Scientist: Which surface does this minibinder cover? The target is a response regulator transcription factor from Nitrospirota.

Target sequence: MDGVYKILIADDDFSSRTLLQRFLEKYGDVDVTIDGAEAVMAFQTAIDATEPYGLICLDIMMPEVDGISALAHIRNKEKAMGITPENAVTIIMTTSLDPPLDLIDAFYKGVNRCDDYVTKPIDFQVLSDILLKYGIHQQ

Starting binder sequence: LRRRKRQLEARLRELIDLMVRLHALIETTGDGGLRNQYRREYNEALAAYVAVQADKFAVVRALQ

In silico complex, binder last:
């Protein structure tokens, strides 16, 4: 079994999505989606196929189903399936805001929390450092 | 305007490709001076990316 690492990007903005895809291709197979509903469906499809994602990059501001809603859906599905936090997918939120401390607290203190966040424009060194922190390595 | 949008998207792809290449050089270059030069070039490319993205955003709003 080759160790292909699966990565999901959910972002409705062309340039952010392209930038993330081009960088993350060094880390594994990248699937792209443009809203939270597609992201949740892709997450479920991957689990059903026993090929779960190891990383999800999830934009907060998406049309239809936003990133906060998608995050909650994904974490609830993991809990319902008995997936422990140790085996839960690493989720990095991307945002175009300089987030205030209250927003940061919401990401870390909620029941359906993300693992980390990156502000746009996404600097590759910043993203690389975050991925290393979560043990995600270039292929 | 639509031609301008396509031109800006092409420039964004070029800048992204440049940033990817420069980041790889930063990661693999052992010489500190040369690595610092690549980091400066990367930062310039990122700033250019931000400027082109802002231009594209304005064009997209004008098309609405």
């Amino acid at each position: 079994m080759d160790g292909v690492y699966k990565i999901l990007i959910a972002d409705d903005d062309f340039s952010s999505r392209t930038l993330l895809q081009r960088f993350l291709e060094k880390y594994g197979d990248v699937d792209v989606t443009i809203d939270g509903a597609e992201a949740v469906m892709a997450f479920q499809t991957a689990i059903d196929a026993t090929e779960p994602y190891g990383l999800i990059c999830l934009d907060i501001m998406m049309p239809e189903v936003d990133g906060i809603s998608a995050l909650a859906h994904i974490r609830n599905k993991e809990k319902a399936m008995g997936i422990t936090p140790e085996n839960a997918v690493t989720i990095i939120m991307t945002t175009s805001l300089d987030p205030p401390l209250d927003l940061i607290d919401a990401f870390y203190k909620g029941v359906n929390r993300c693992d980390d966040y990156v502000t746009k424009p996404i600097d590759f060194q910043v993203l690389s450092d975050i991925l290393l922190k979560y043990g995600i390595h270039q292929q | 305007l639509r031609r301008r949008k396509r031109q800006l998207e092409a420039r964004l792809r070029e800048l992204i490709d440049l940033m990817v290449r420069l980041h790889a050089l930063i990661e693999t270059t052992g010489d500190g001076g040369l690595r610092n030069q690549y980091r400066r070039e990367y930062n310039e490319a990122l700033a250019a990316y931000v400027a082109v993205q802002a231009d594209k955003f304005a064009v997209v709003r004008a098309l609405q």

Colleague: It covers a largely helical face, where the target's hydrophobic F14, L19, F23 and F124 lie alongside the positively charged R22 and K26 and a loop running from P121 to D123. The binder, 64 residues long, lays two helices across it. All structures and outcomes here are computed predictions about the interface, not measurements. Each round builds on the best design so far, the reference, and is compared with it.

Scientist: Can L46M be regarded as beneficial for engaging the target?

Colleague: No, it is predicted to be inconsequential, so the reference stands. In the binder's second helix, leucine rests against target D123, and methionine also reaches P121. Hydrogen bonds from binder H23 to target K26 and from binder Y42 to target D123 disappear, perhaps offsetting the added packing.

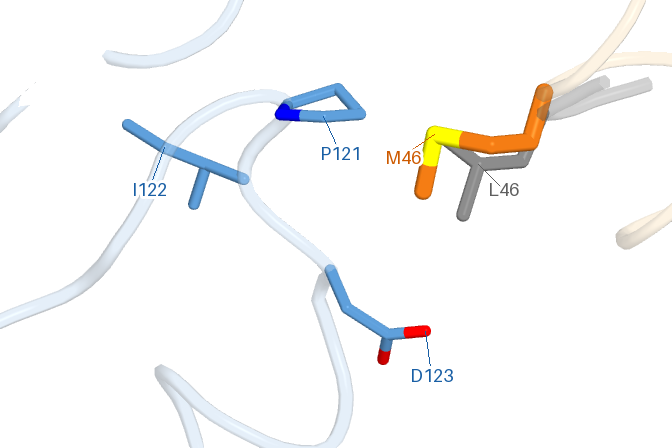
L46M beside target P121, I122 and D123, with the old side chain gray, the new one orange and target residues blue. Here and below, any dashes link polar atoms that lie close in one sampled model; the discussion ignores those that don't recur across predictions.

Scientist: What does G30E do to the strength of the complex?

Colleague: Nothing notable in the prediction, and it is not kept. This position lies in a binder loop, where neither glycine nor glutamate makes lasting contact with the target.

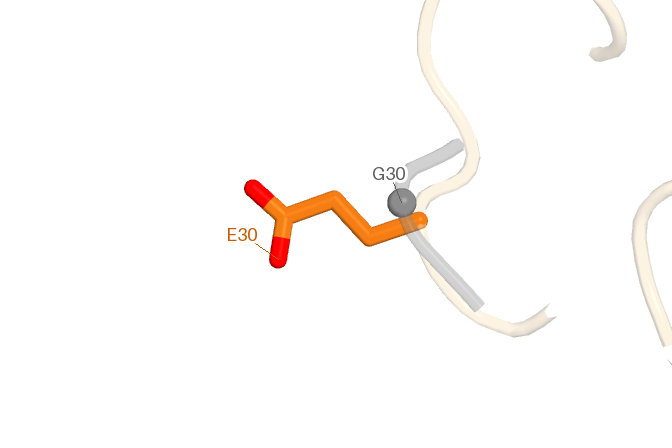
G30E, with no target residue close enough to be drawn.

Scientist: Does I16M improve the fit at the interface?

Colleague: No, predicted binding worsens greatly. I16, in the binder's first helix, nestles against target T18, L19 and R22. With methionine, the binder has no reliable placement. That spot may need the compact, branched shape of isoleucine as well as its hydrophobicity.

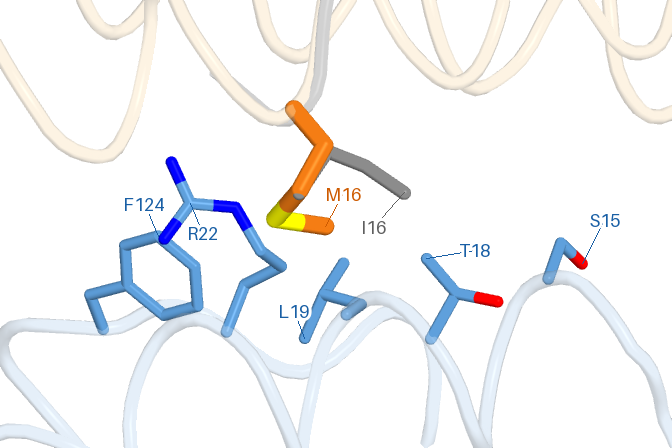
I16M overlaid on the reference pose, near target T18, L19 and R22.

Scientist: How would you sum up the consequence of Y42R?

Colleague: A steep decline in predicted binding. From the second helix, the tyrosine lies against target F124 and hydrogen-bonds to its backbone and to D123. Arginine leaves the docking uncertain. It could in principle pair with an aspartate, but probably cannot replace a rigid ring that both packs and positions a hydroxyl.

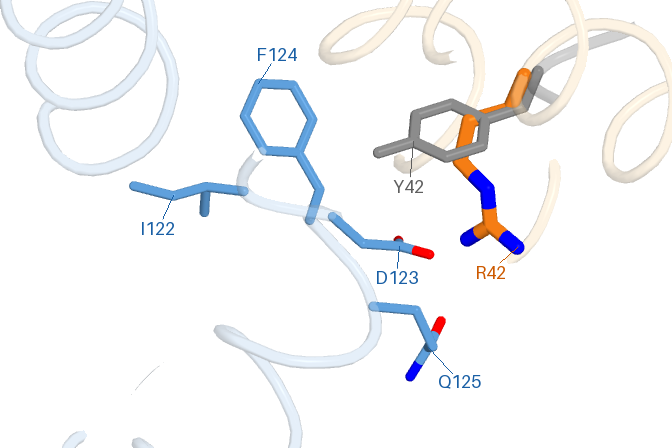
Y42R overlaid on the reference pose, near target D123 and F124.

Scientist: How would binding shift if the binder took on E27M?

Colleague: It is expected to weaken. The first-helix glutamate forms a salt bridge with target K26 and a hydrogen bond with Q138. Uncharged methionine is ill suited to either role, which may be why no dependable arrangement emerges.

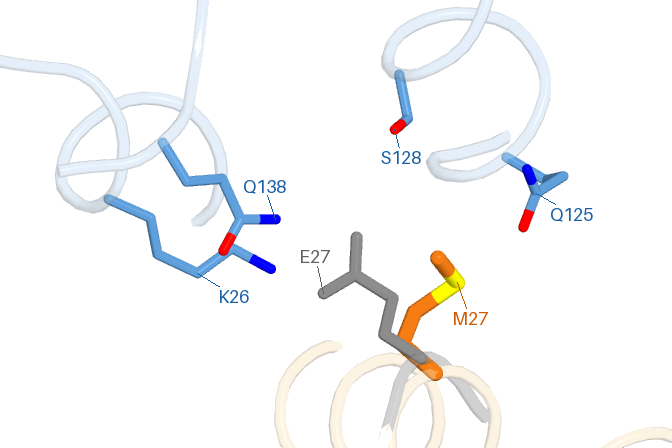
E27M with target K26, Q125, S128 and Q138.

Scientist: True or false: with D17G, the binder no longer binds as well as the reference.

Colleague: True, it is predicted to bind far less well. The aspartate makes a salt bridge with target R22, and the glycine variant cannot be placed with confidence. Glycine removes the charge and may also loosen the binder's first helix.

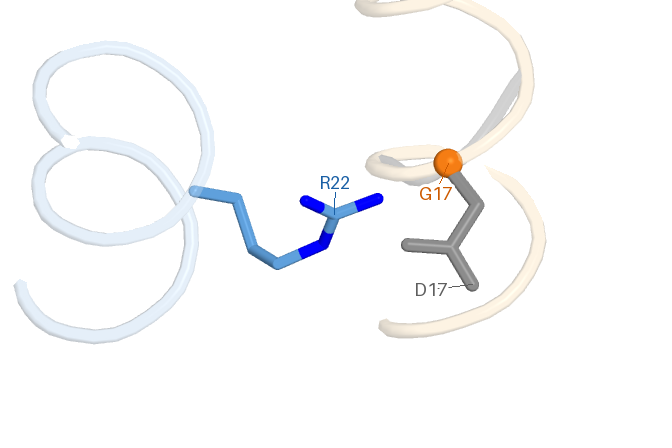
D17G overlaid on the reference pose, beside target R22.

Scientist: Are R13E and Y49Q together beneficial?

Colleague: No, the pair is detrimental to modelled binding. Binder R13 leans on target F14, which glutamate only grazes. Binder Y49 hydrogen-bonds to target S15 and packs against S15 and L19, whereas glutamine just brushes L19 and P121. Binder E9 also loses target F14, and binder H23 its hydrogen bond to target Q125. Both helices give up contacts, so neither substitution can be blamed alone.

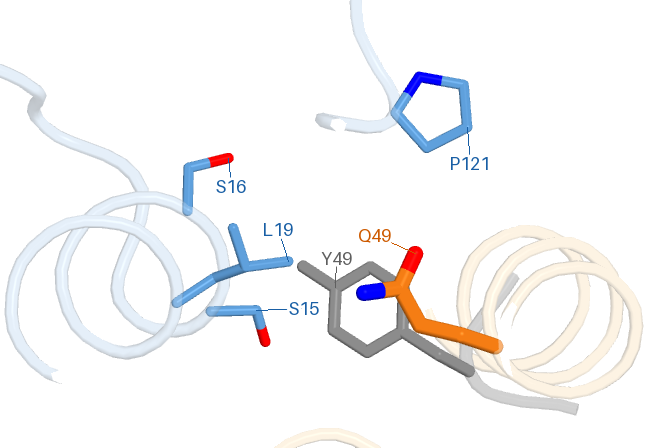
Y49Q with target S15, S16, L19 and P121.

Scientist: What does F57H do to the strength of the complex?

Colleague: It strengthens it greatly in the prediction, and this becomes the reference. The phenylalanine, late in the second helix, has no steady partner, while histidine hydrogen-bonds to target D13. Binder Q53 also gains a hydrogen bond to D13, and binder Y49 to the backbone of target S16. A polar ring seems to suit this acidic spot, enough to outweigh some lost contacts with target K26 and D123.

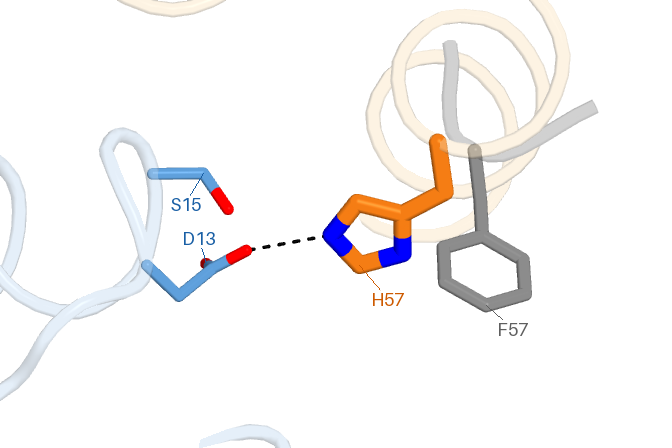
F57H with target D13 and S15.

Scientist: Do R13T and L46M together improve the fit?

Colleague: Yes, predicted binding improves, and both join H57 in the reference. Threonine trades arginine's packing against target F14 for glancing contact with F14, T18 and R22. Methionine settles against target P121, where leucine in this background only skims the loop. The recently gained hydrogen bonds from binder Y49 and Q53 vanish, so the contacts do not readily explain the gain. L46M alone is neutral in the starting design, which hints at a role for R13T, but the background differs and the credit stays unresolved.

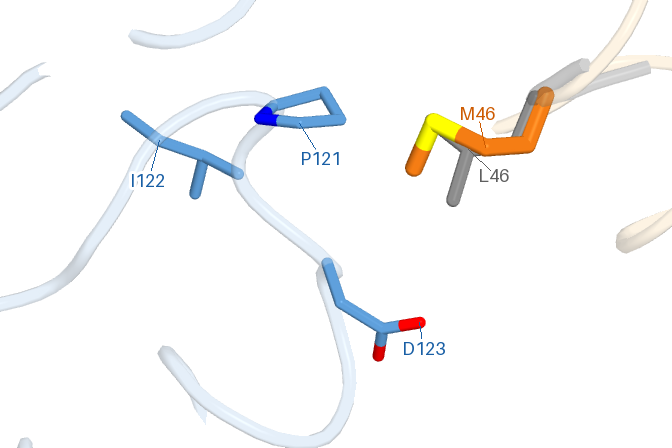
L46M with target P121, I122 and D123.

Scientist: In brief, what is the consequence of I16F?

Colleague: A large decline in computed binding. Isoleucine's fit against target T18, L19 and R22 gives way to an uncertain placement. The phenyl ring is presumably too bulky for that space.

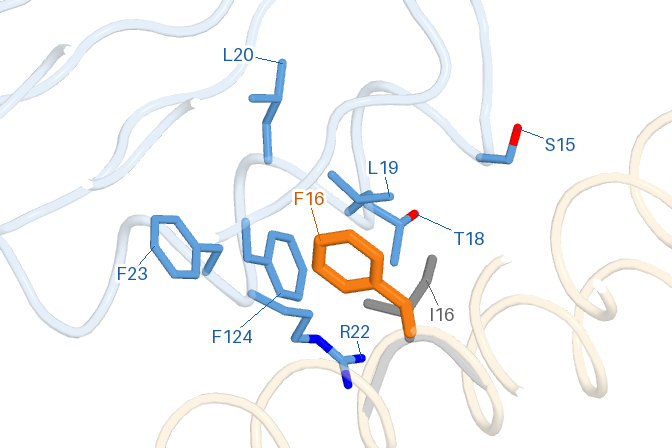
I16F overlaid on the reference pose, near target T18, L19, R22 and F23.

Scientist: How would binding shift with I16H?

Colleague: It is predicted to weaken sharply. The binder adopts a different pose, with histidine against target P100 and L103 and hydrogen-bonded to D102. Those contacts come at the expense of T18, L19 and R22, suggesting that a polar ring fits isoleucine's place poorly.

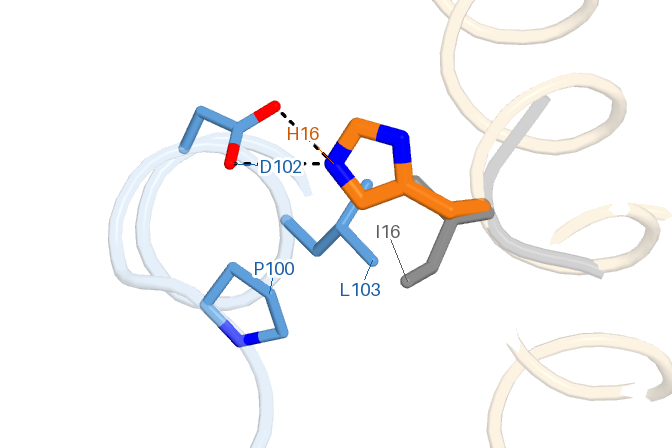
I16H with the old binder overlaid on the new pose, near target P100, D102 and L103.

Scientist: True or false: H23D leaves the binder binding less well than the reference.

Colleague: True, according to the prediction. The first-helix histidine lies against target F23 and F124 and hydrogen-bonds to Q125. Aspartate keeps F124 and gains a salt bridge with target K26, but loses F23 and Q125. The ring's contacts appear to be worth more than the new charge pair.

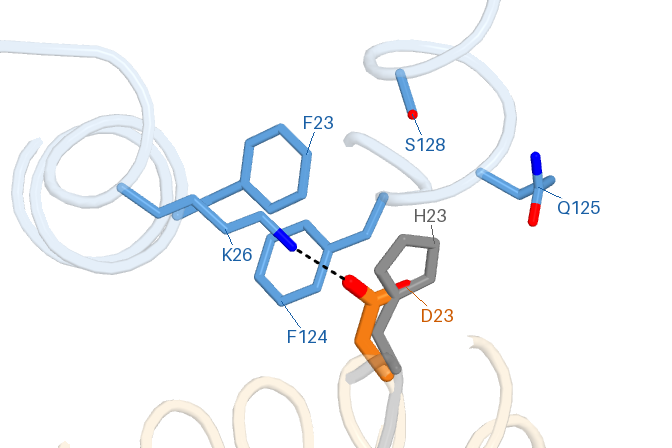
H23D with target F23, K26, F124 and Q125.

Scientist: Can I16W with Y49L be regarded as beneficial?

Colleague: No, the pair is predicted to be highly detrimental, with no trustworthy docking. Tryptophan may crowd target T18, L19 and R22, and leucine lacks the hydroxyl that tyrosine offers the backbone of target S15. Their separate costs are unknown.

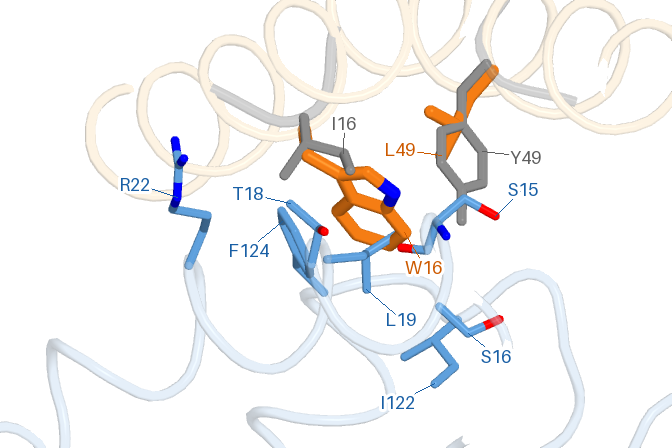
I16W and Y49L overlaid on the reference pose, near target S15, T18, L19 and R22.

Scientist: What does L12F do to the complex?

Colleague: It weakens the modelled binding. Both side chains reach from the first helix to target F14 and S15, but binder H57 loses its hydrogen bond to target D13. The larger ring may nudge that end of the interface out of alignment.

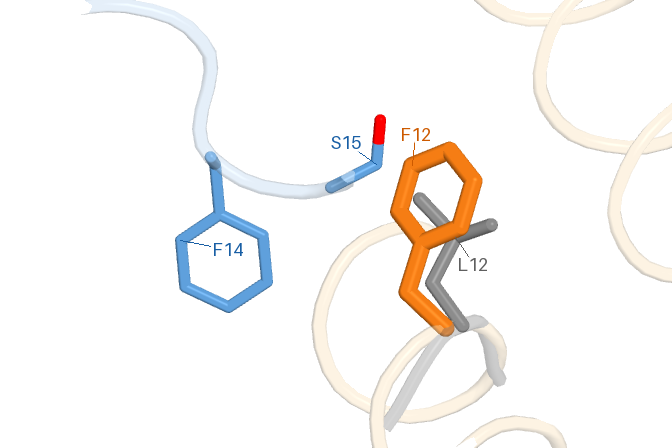
L12F with target F14 and S15.

Scientist: Does M19D improve complementarity?

Colleague: No, predicted binding is far worse. Binder M19, in the first helix, presses against target F124, and with aspartate no clear binding mode emerges. Burying a short, charged side chain beside that aromatic ring is probably costly.

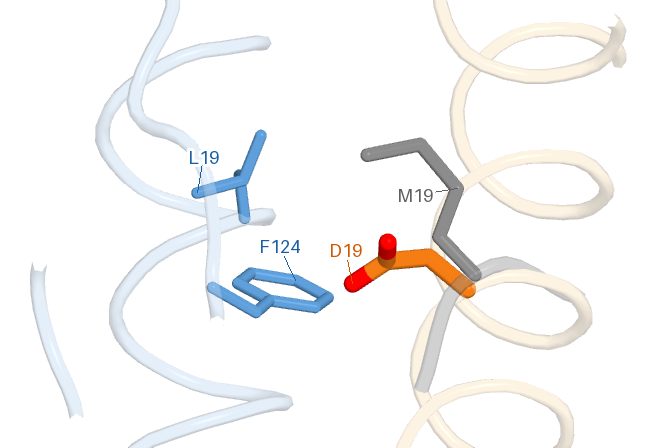
M19D overlaid on the reference pose, near target L19 and F124.

Scientist: What is the predicted consequence of D17N?

Colleague: None. The salt bridge with target R22 becomes a hydrogen bond, and the reference keeps aspartate. Taken with D17G, this suggests that a polar partner for R22 matters more than the charge itself.

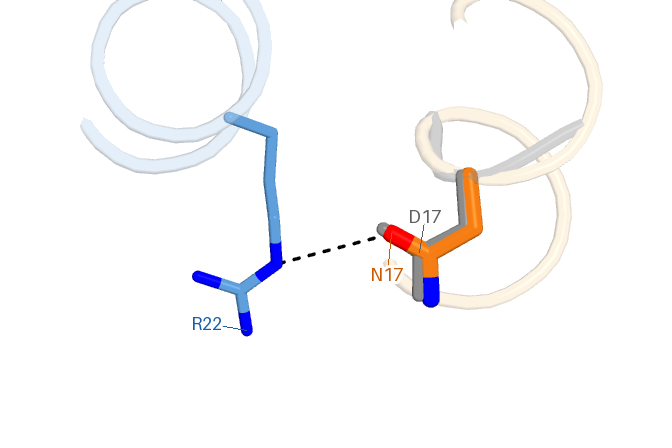
D17N beside target R22.

Scientist: How would binding shift if the binder took on K56H?

Colleague: It is expected to strengthen, and the substitution is carried into the reference. The second-helix lysine hardly reaches target F14, while histidine packs against it. A flat ring plausibly makes a better partner for phenylalanine than a flexible, charged chain does.

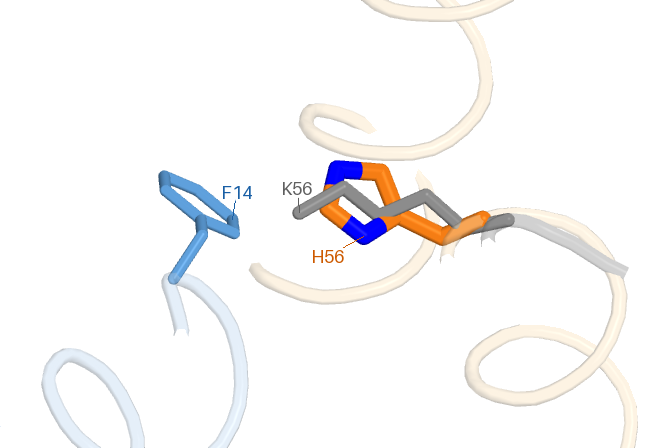
K56H beside target F14.

Scientist: True or false: with I16L and Y49F, binding falls short of the reference.

Colleague: True, the variant is predicted to bind less well. Leucine still meets target T18, L19 and R22, and phenylalanine still meets S15 and L19, but the hydrogen bond to the S15 backbone is gone. Extra packing by binder Q53 and H57 does not compensate. The missing hydroxyl, leucine's different branching or both could be responsible.

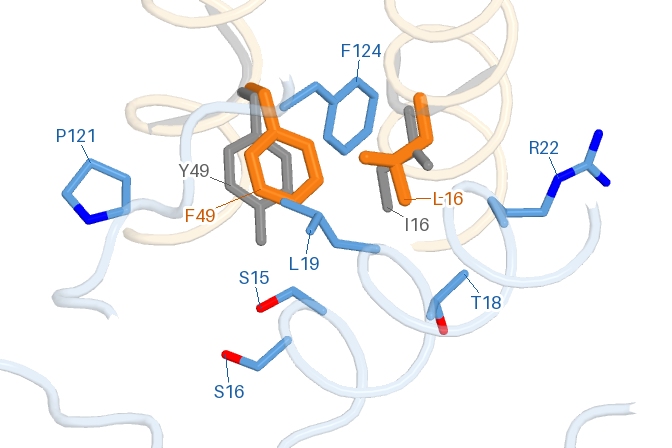
I16L and Y49F with target S15, T18, L19 and R22.

Scientist: Is L12G with I16F beneficial for engaging the target?

Colleague: No, it is severely detrimental in the prediction, and the binder's position is unresolved. Glycine removes the side chain that meets target F14 and S15, while phenylalanine replaces isoleucine beside T18, L19 and R22. I16F is already very damaging alone, so this says little about L12G.

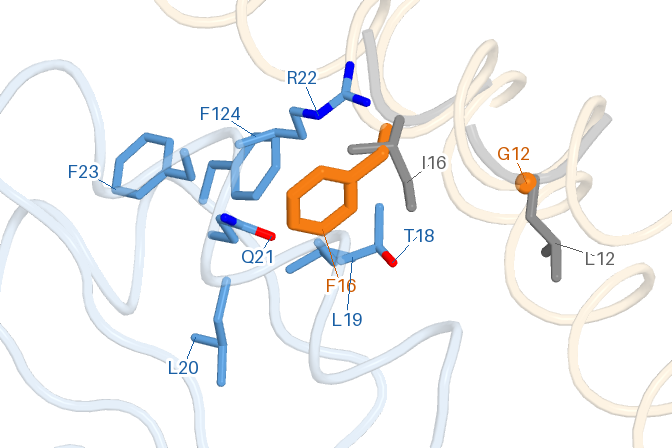
I16F and L12G overlaid on the reference pose, near target T18, L19, R22 and F23.

Scientist: Which design ranks best overall?

Colleague: The one carrying R13T, L46M, K56H and F57H. It is predicted to bind far better than the start, with a confidently modelled interface.

Final binder sequence: LRRRKRQLEARLTELIDLMVRLHALIETTGDGGLRNQYRREYNEAMAAYVAVQADHHAVVRALQ

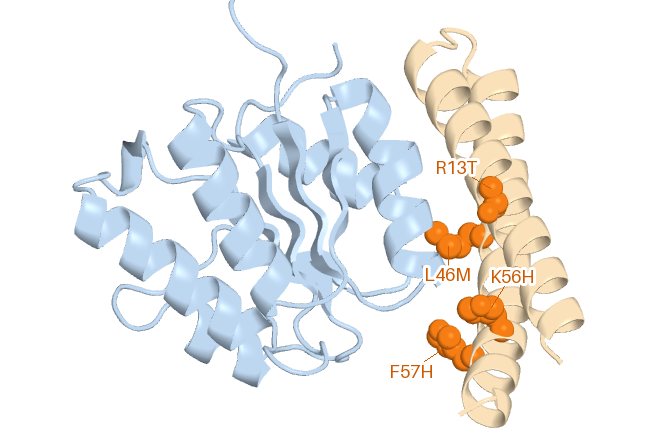
The whole final complex, with the target pale blue, the binder pale orange and the side chains that differ from the start as orange spheres.

Scientist: So what does this target want from a binder?

Colleague: At the center, the predictions favor isoleucine at binder position 16 against target T18, L19 and R22, with the binder's hydrophobic M19 and the rings of H23 and Y42 around target F124. For the target's positive charges, they favor aspartate or asparagine at binder position 17 facing R22, and glutamate at 27 facing K26.

At the other end of the site, they favor binder H57 hydrogen-bonding to target D13, with binder H56 and L12 against target F14. Binder Y49 against target S15 and L19 looks worth keeping, though it is only changed alongside other positions. Likewise, binder T13 and M46 are supported only as a pair.

They disfavor methionine or rings at binder position 16, phenylalanine at 12, glycine at 17, aspartate at 19 or 23, methionine at 27 and arginine at 42. Overall, they favor preserving the closely fitted center and adding suitable contacts where side chains scarcely reach the target.